Designing a minibinder against cellular retinol-binding protein type II

How does a small helical protein grip a surface that is partly oily and partly polar? This site on cellular retinol-binding protein type II sets a helix bearing hydrophobic side chains beside loops with backbone hydrogen-bonding groups and positive charges. A binder has to fit that uneven shape and make up for the water it displaces. All structures and binding effects described here are computed, and only experiments could confirm them.

Target sequence: MPADFNGTWEMLSNDNFEDVMKALDIDFATRKIAVHLKQTKVIVQNGDKFETKTLSTFRNYEVNFVIGEEFDEQTKGLDNRTVKTLVKWDGDKLVCVQKGEKENRGWKQWIEGDLLHLEIHCQDKVCHQVFKKKN

Starting binder, 77 residues: EEEEEGEEELEELKAEMERLLARLARRNPSIARLGRAVFRELLLRASSAVEREKLRYFVAVIRELVRIAEREARRRQ

In silico complex, binder last:
Amino acid sequence: MPADFNGTWEMLSNDNFEDVMKALDIDFATRKIAVHLKQTKVIVQNGDKFETKTLSTFRNYEVNFVIGEEFDEQTKGLDNRTVKTLVKWDGDKLVCVQKGEKENRGWKQWIEGDLLHLEIHCQDKVCHQVFKKKN
Amino acid sequence: EEEEEGEEELEELKAEMERLLARLARRNPSIARLGRAVFRELLLRASSAVEREKLRYFVAVIRELVRIAEREARRRQ
């Protein structure tokens, strides 16, 4: 297991989220409100099998995947698209490509101590989120 | 030092937000639901001056969104 993502992770920061939302064609009013949402991630990892939940007071989002196995992901309640999603290991980091309408869409996720880092990108925009492991 | 005034301001912000969200919902119910969710979260943490400032800022955001939405409605008449 290259890295251990198991746990509950509470958001500490969410840098440049509006730019990525704009690249995903999220409307102005939604963007101005959504940057204020605080998110919690719950991850269950068994080998290369991941069960993930992103929780907030507005909406919960679930996505499950197996490393190396491409699947159709429906981003309901986010940007409402269907993308072909593939997650792979790059050393101890997860690297995800989301193929669809938008160029360069994907994310990277990694651990540094008790911090979970998530970079979300679309086109030339990058959002960096940091979460702290819940005790 | 400012606790009684803070409590009174908080009730005023709640009342204003309810009126603003009702106006916003007339044009976009989904955005209003999102705004309400964020407001509830900020309200739960509004026990310190720092957290109350965040709440005041958010109310200003919603107020501006309502003004924009209503200006657009007038242009379409």

Each variant is made from the running best and compared with it. Target residues are always marked as such, and all others belong to the binder.

Q: Do L34V and G35A push the predicted affinity up or down?

A: Far down. In the starting design, L34 on helix 2 nestles among target T30, I33, L37 and F58, while G35 grazes target I33. The variant has no reliable docked position. Valine may be too short or alanine too bulky, and this pair alone cannot say which.

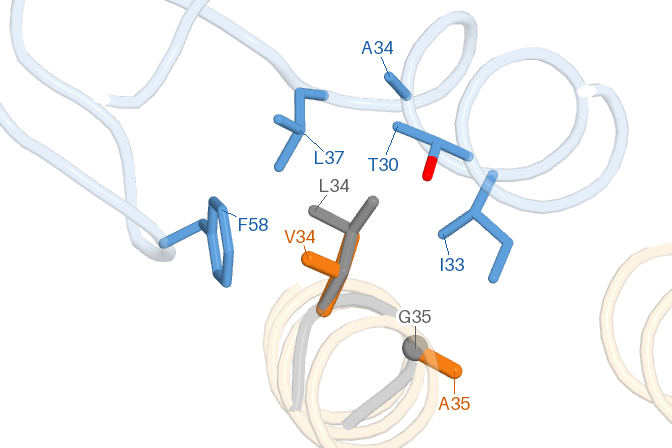
L34V and G35A on the earlier pose near target T30, I33, L37 and F58, with old side chains gray, new ones orange and target residues blue. Throughout, dashed lines are the polar contacts of just the one model drawn; only those that persist from model to model count as bonds in the text.

Q: What is the impact of R33N and G35D on modelled binding strength?

A: It decreases sharply. R33 lightly touches target F58, as G35 does target I33, and with both replaced no convincing complex emerges. An aspartate beside the target's isoleucine would plausibly be costly to bury.

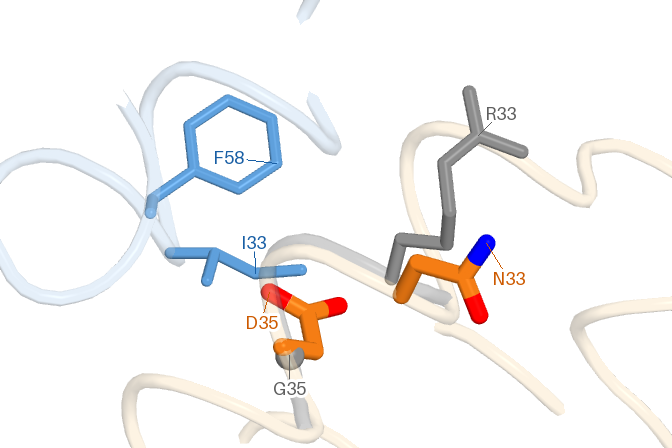
G35D and R33N on the earlier pose, with target I33 and F58.

Q: Is the F58A variant a predicted improvement over the running best?

A: No, it is a long step backward. The binder's F58, on helix 3, lies against target I33 and H36. With alanine the binder cannot be placed with confidence, suggesting that the ring supplies packing a methyl group cannot.

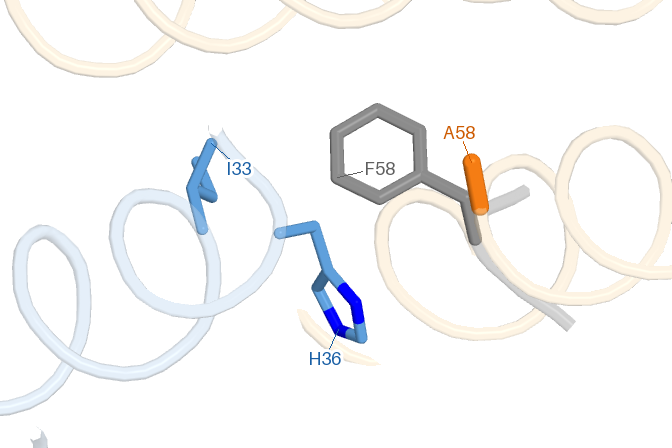
F58A with target I33 and H36.

Q: Which way does G35A alone move the expected affinity?

A: Neither direction, it seems. Alanine makes fuller contact with target I33 without apparent benefit, so glycine stays. This points to L34V, alone or in combination, as the likely trouble in the first variant.

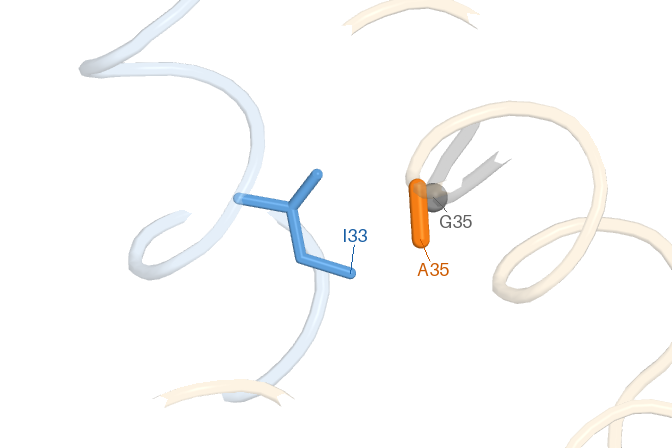
G35A beside target I33.

Q: How do I31L, E41Q, L44A and L65V affect computed binding strength?

A: It increases, and all four are carried forward. L31 keeps the contacts with target A29 and T30 and adds target I33. E41 hydrogen-bonds to the backbone of target K38, whereas Q41 bonds to the backbones of both target H36 and K38, perhaps because an amide can donate as well as accept. Position 44 has no steady contact either way, and V65 merely brushes target A29 where L65 meets target F28, A29 and I33. No single substitution can claim the gain.

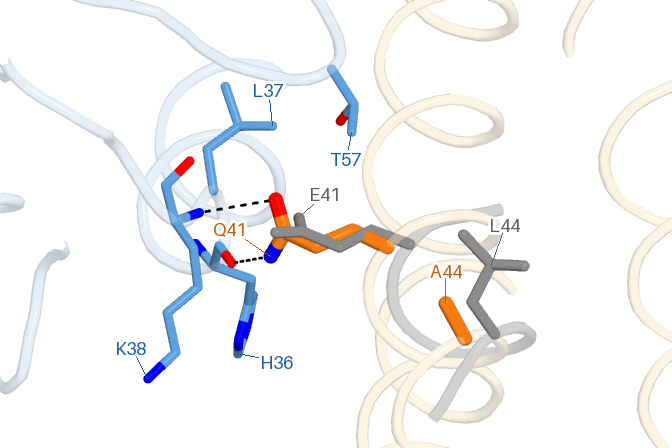
E41Q and L44A with target H36, L37, K38 and T57.

Q: Is E1G expected to improve on the running best?

A: Yes, and G1 is kept. Neither residue at this end of the chain makes lasting contact with the target, so the contacts do not explain the result.

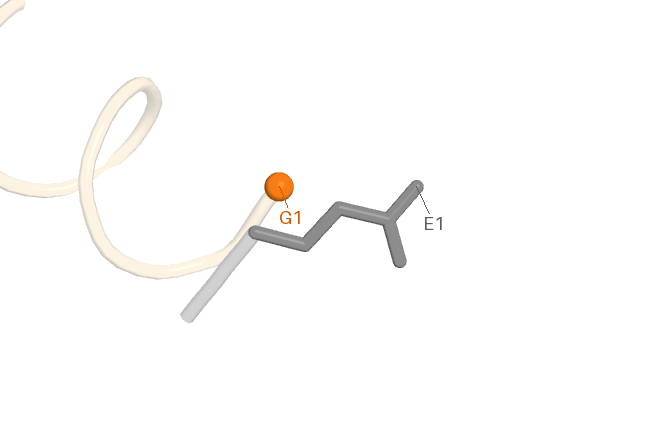
E1G, with no target residue close enough to draw.

Q: On this updated binder, does G35A send predicted affinity up or down?

A: Down. Alanine again presses on target I33, which glycine only skims. Since the same substitution is neutral in the starting design, context seems to matter. Possibly there is less room now that L31 also reaches target I33.

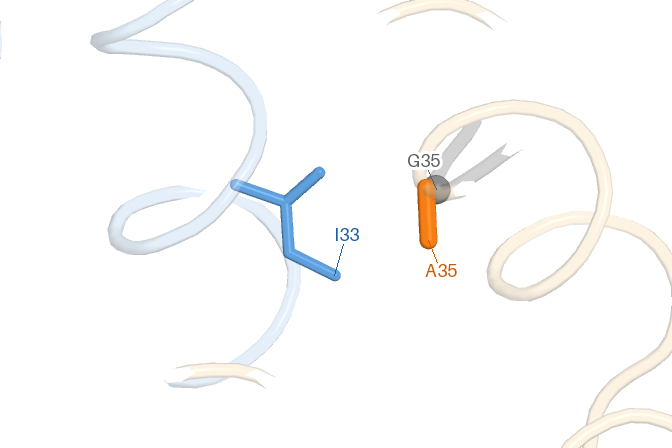
G35A with target I33.

Q: What do L31Y, L34F, A37G and R40M do to modelled binding strength?

A: It falls steeply, and no dependable binding position remains. The two leucines flank target I33, where aromatic rings may not fit. A37 rests on target T57 and F58 and makes a backbone hydrogen bond to that threonine, which R40 just reaches. Glycine could also loosen helix 2, but these effects cannot be separated.

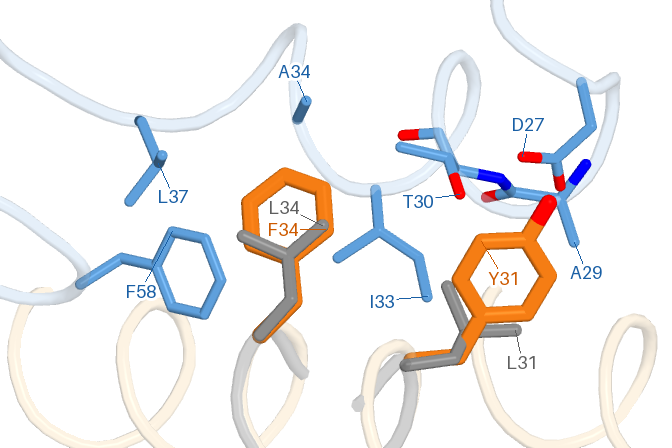
L34F and L31Y on the earlier pose, near target A29, T30, I33, L37 and F58.

Q: Does the variant with L13F, L43A, A49P and E53A beat the running best in predicted binding?

A: No, it is a step backward. None of these positions holds a contact with the target before or after, and V38 even gains one with target I33. The contacts leave the loss unexplained, though an effect on the binder's own fold is possible.

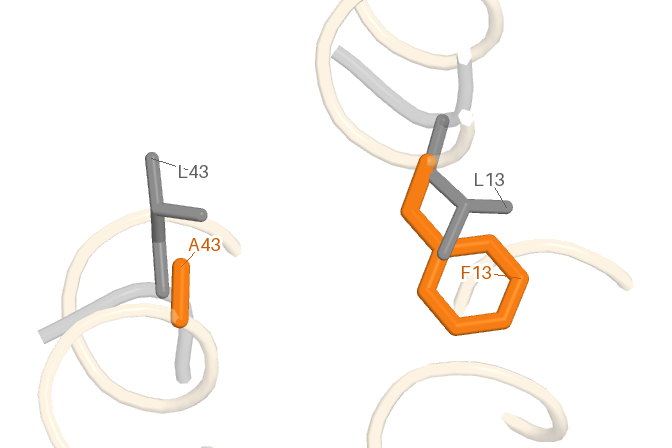
L13F and L43A, with no target residue near enough to show.

Q: Would you expect V38G to raise or lower affinity?

A: The prediction is much lower. V38 sits against target H36 and L37, and with glycine there the docking becomes uncertain. Losing the side chain probably leaves a gap and makes the helix more flexible.

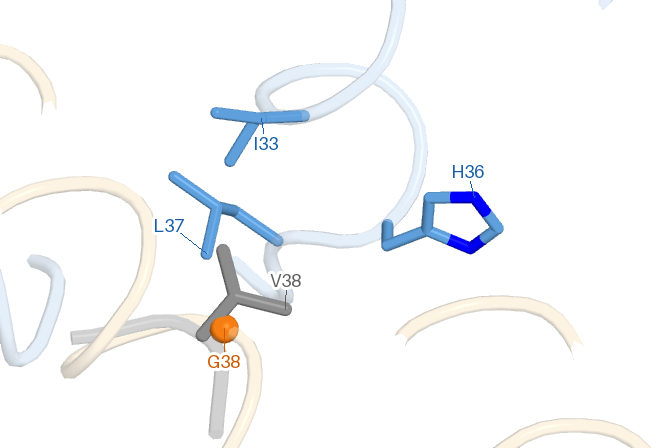
V38G with target I33, H36 and L37.

Q: What is the computed effect of L20I, A49P, V65I and I68E on binding strength?

A: A large decrease. I65 and V38 both pick up target I33, but E68 gives up the contact I68 makes with target F28. Also lost are the hydrogen bonds from A37 to target T57 and from Q41 to target K38, along with Y57's packing against target H36. Positions 20 and 49 stay off the interface. The added packing apparently cannot offset such widespread losses.

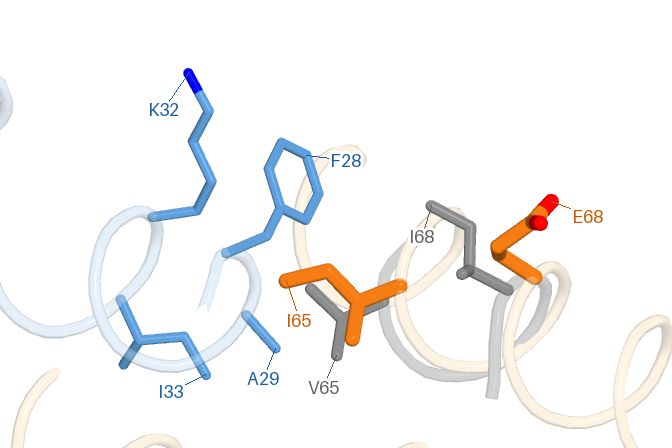
V65I and I68E with target F28, A29, K32 and I33.

Q: Is the combination of R33Y, L34M, A37K and Q41A a modelled improvement?

A: No, it is far worse. Y33 settles against target F58, but M34 keeps only target I33 and F58, losing leucine's contacts with target A34 and L37. K37 hardly reaches target T57 and lacks alanine's backbone hydrogen bond, while A41 loses glutamine's bonds to target H36 and K38. A poorer fit to the target's loops is a likely cause.

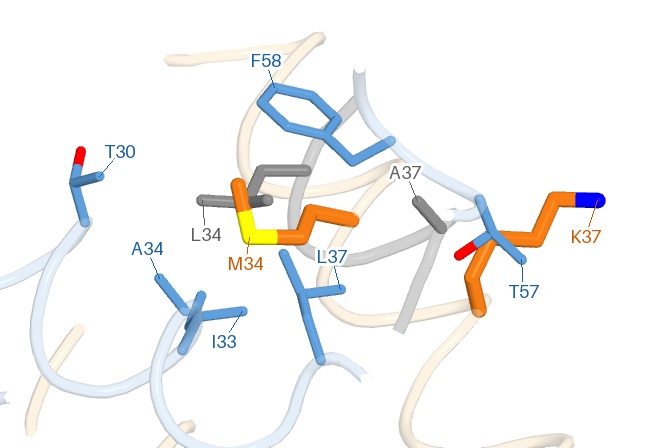
L34M and A37K with target I33, A34, L37, T57 and F58.

Q: In which direction do S30E and R33E shift predicted affinity?

A: Up, and both join the running best. S30 and R33 only graze target F58. Both glutamates form salt bridges with target R59, and E33 also lies against target F58. Charge complementarity probably explains the gain, though neither substitution is tested alone.

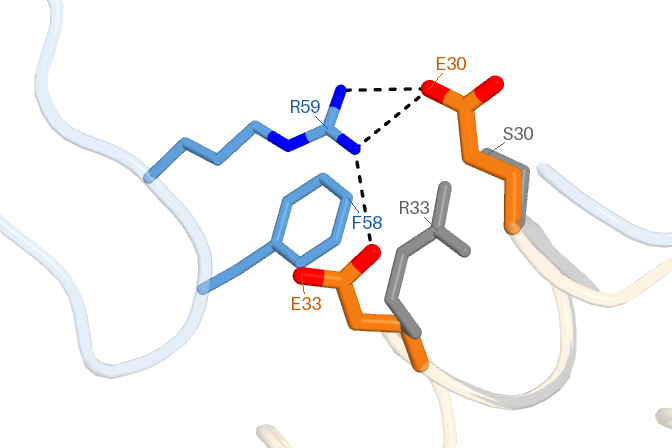
S30E and R33E with target F58 and R59.

Q: How does expected binding strength respond to E30R, L34V, A37G and I62K?

A: It drops greatly, and the binder docks elsewhere. R30 trades the salt bridge with target R59 for contacts with target E119 and V126, and V34 leaves the hydrophobic patch for target D15, N16 and V126. G37 loses touch with the target, while K62 pairs with target D15 where I62 covers target I33. The new positive charges and smaller side chains plausibly suit the original site poorly.

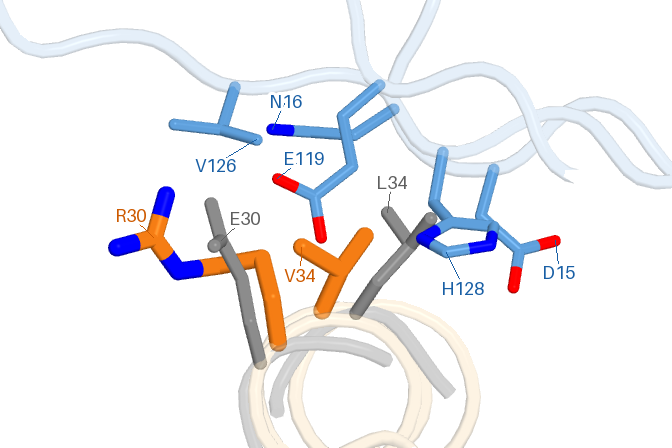
L34V and E30R, with the old binder laid onto the new pose near target D15, N16, E119 and V126.

Q: Are L34W, G35W, R40S and I68M together predicted to improve binding?

A: No, they are a major setback, leaving no trustworthy model of the complex. In the running best, L34 and G35 face target I33, R40 hydrogen-bonds to the backbone of target T57, and I68 meets target F28. Two tryptophans probably overfill the space between the helices, although the other substitutions may contribute.

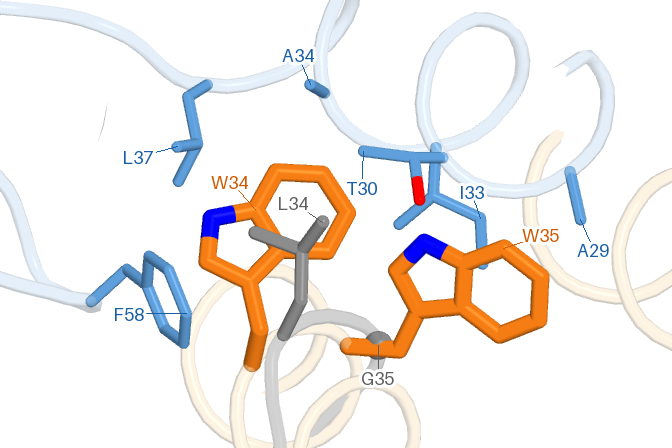
L34W and G35W on the earlier pose, near target T30, I33, A34, L37 and F58.

Q: Do L34Y, A37I, F58E and V61I move computed affinity up or down?

A: A long way down, with no clear docking. L34 and A37 fit against target F58, the binder's F58 covers target I33 and H36, and V61 touches target K32. Crowding on helix 2 and loss of the ring are both plausible causes, the latter in keeping with F58A.

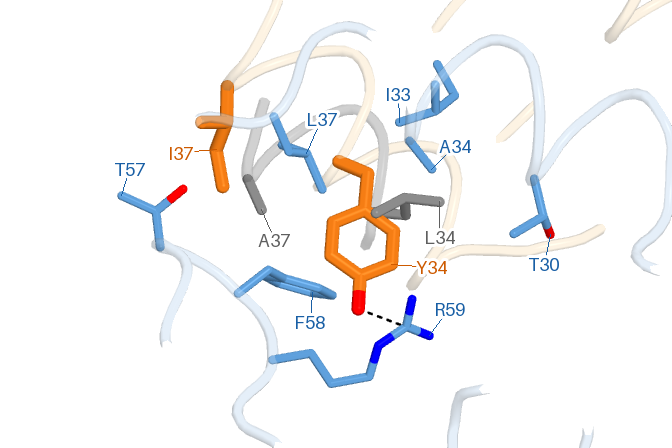
L34Y and A37I with target I33, L37, T57, F58 and R59.

Q: What impact do I68E and A69K have on predicted binding strength?

A: It decreases. Position 68 loses its contact with target F28, while K69, unlike alanine, just brushes target A29, and V65 gains target I33. Both variants containing I68E fare poorly, which suggests a preference for a hydrophobic residue there without isolating it.

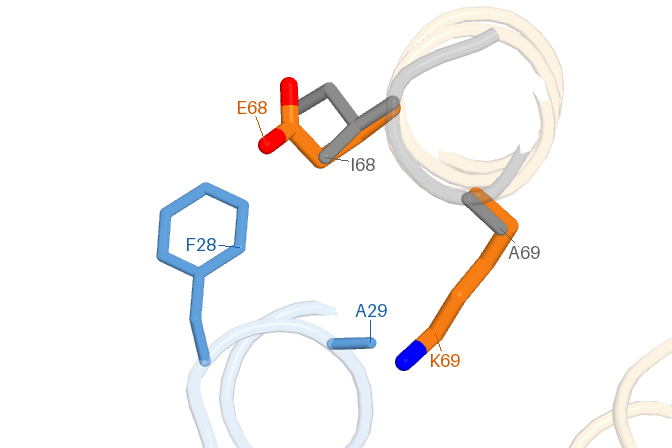
I68E and A69K with target F28 and A29.

The best design overall carries E1G, S30E, I31L, R33E, E41Q, L44A and L65V. Its interface is modelled with confidence, and it is predicted to bind far better than the starting design.

Final sequence: GEEEEGEEELEELKAEMERLLARLARRNPELAELGRAVFRQLLARASSAVEREKLRYFVAVIREVVRIAEREARRRQ

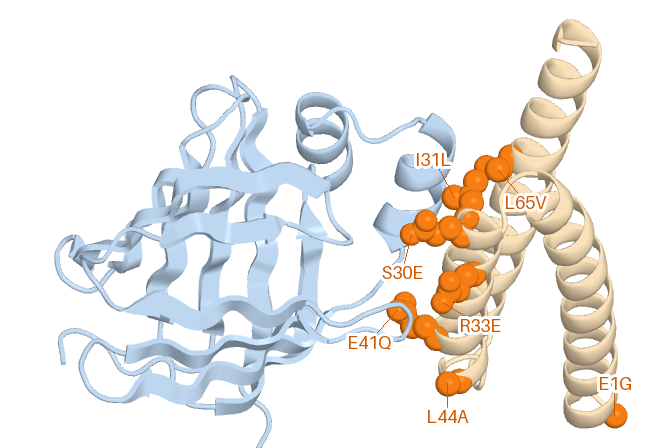
The whole final complex, with the target pale blue, the binder pale orange and side chains that differ from the start as orange spheres.

The predictions favor a closely fitted hydrophobic center around target I33, H36 and L37. Helix 2 supplies L31, L34 and V38, and helix 3 adds Y57, F58 and I62, with I68 reaching target F28. The evidence is most direct for V38 and the binder's F58, each tested alone. Small residues appear to suit the close approaches: glycine at 35, where alanine is neutral at best, and alanine at 37.

Around that center, the predictions favor glutamates at 30 and 33 facing target R59, with Q41 and R40 hydrogen-bonding to the target's backbone. They argue against stripping the side chains at 38 or 58. On the less certain evidence of combined substitutions, they also discourage replacing L34, adding bulk or charge at 35 or 37, and putting charges at 58, 62 or 68.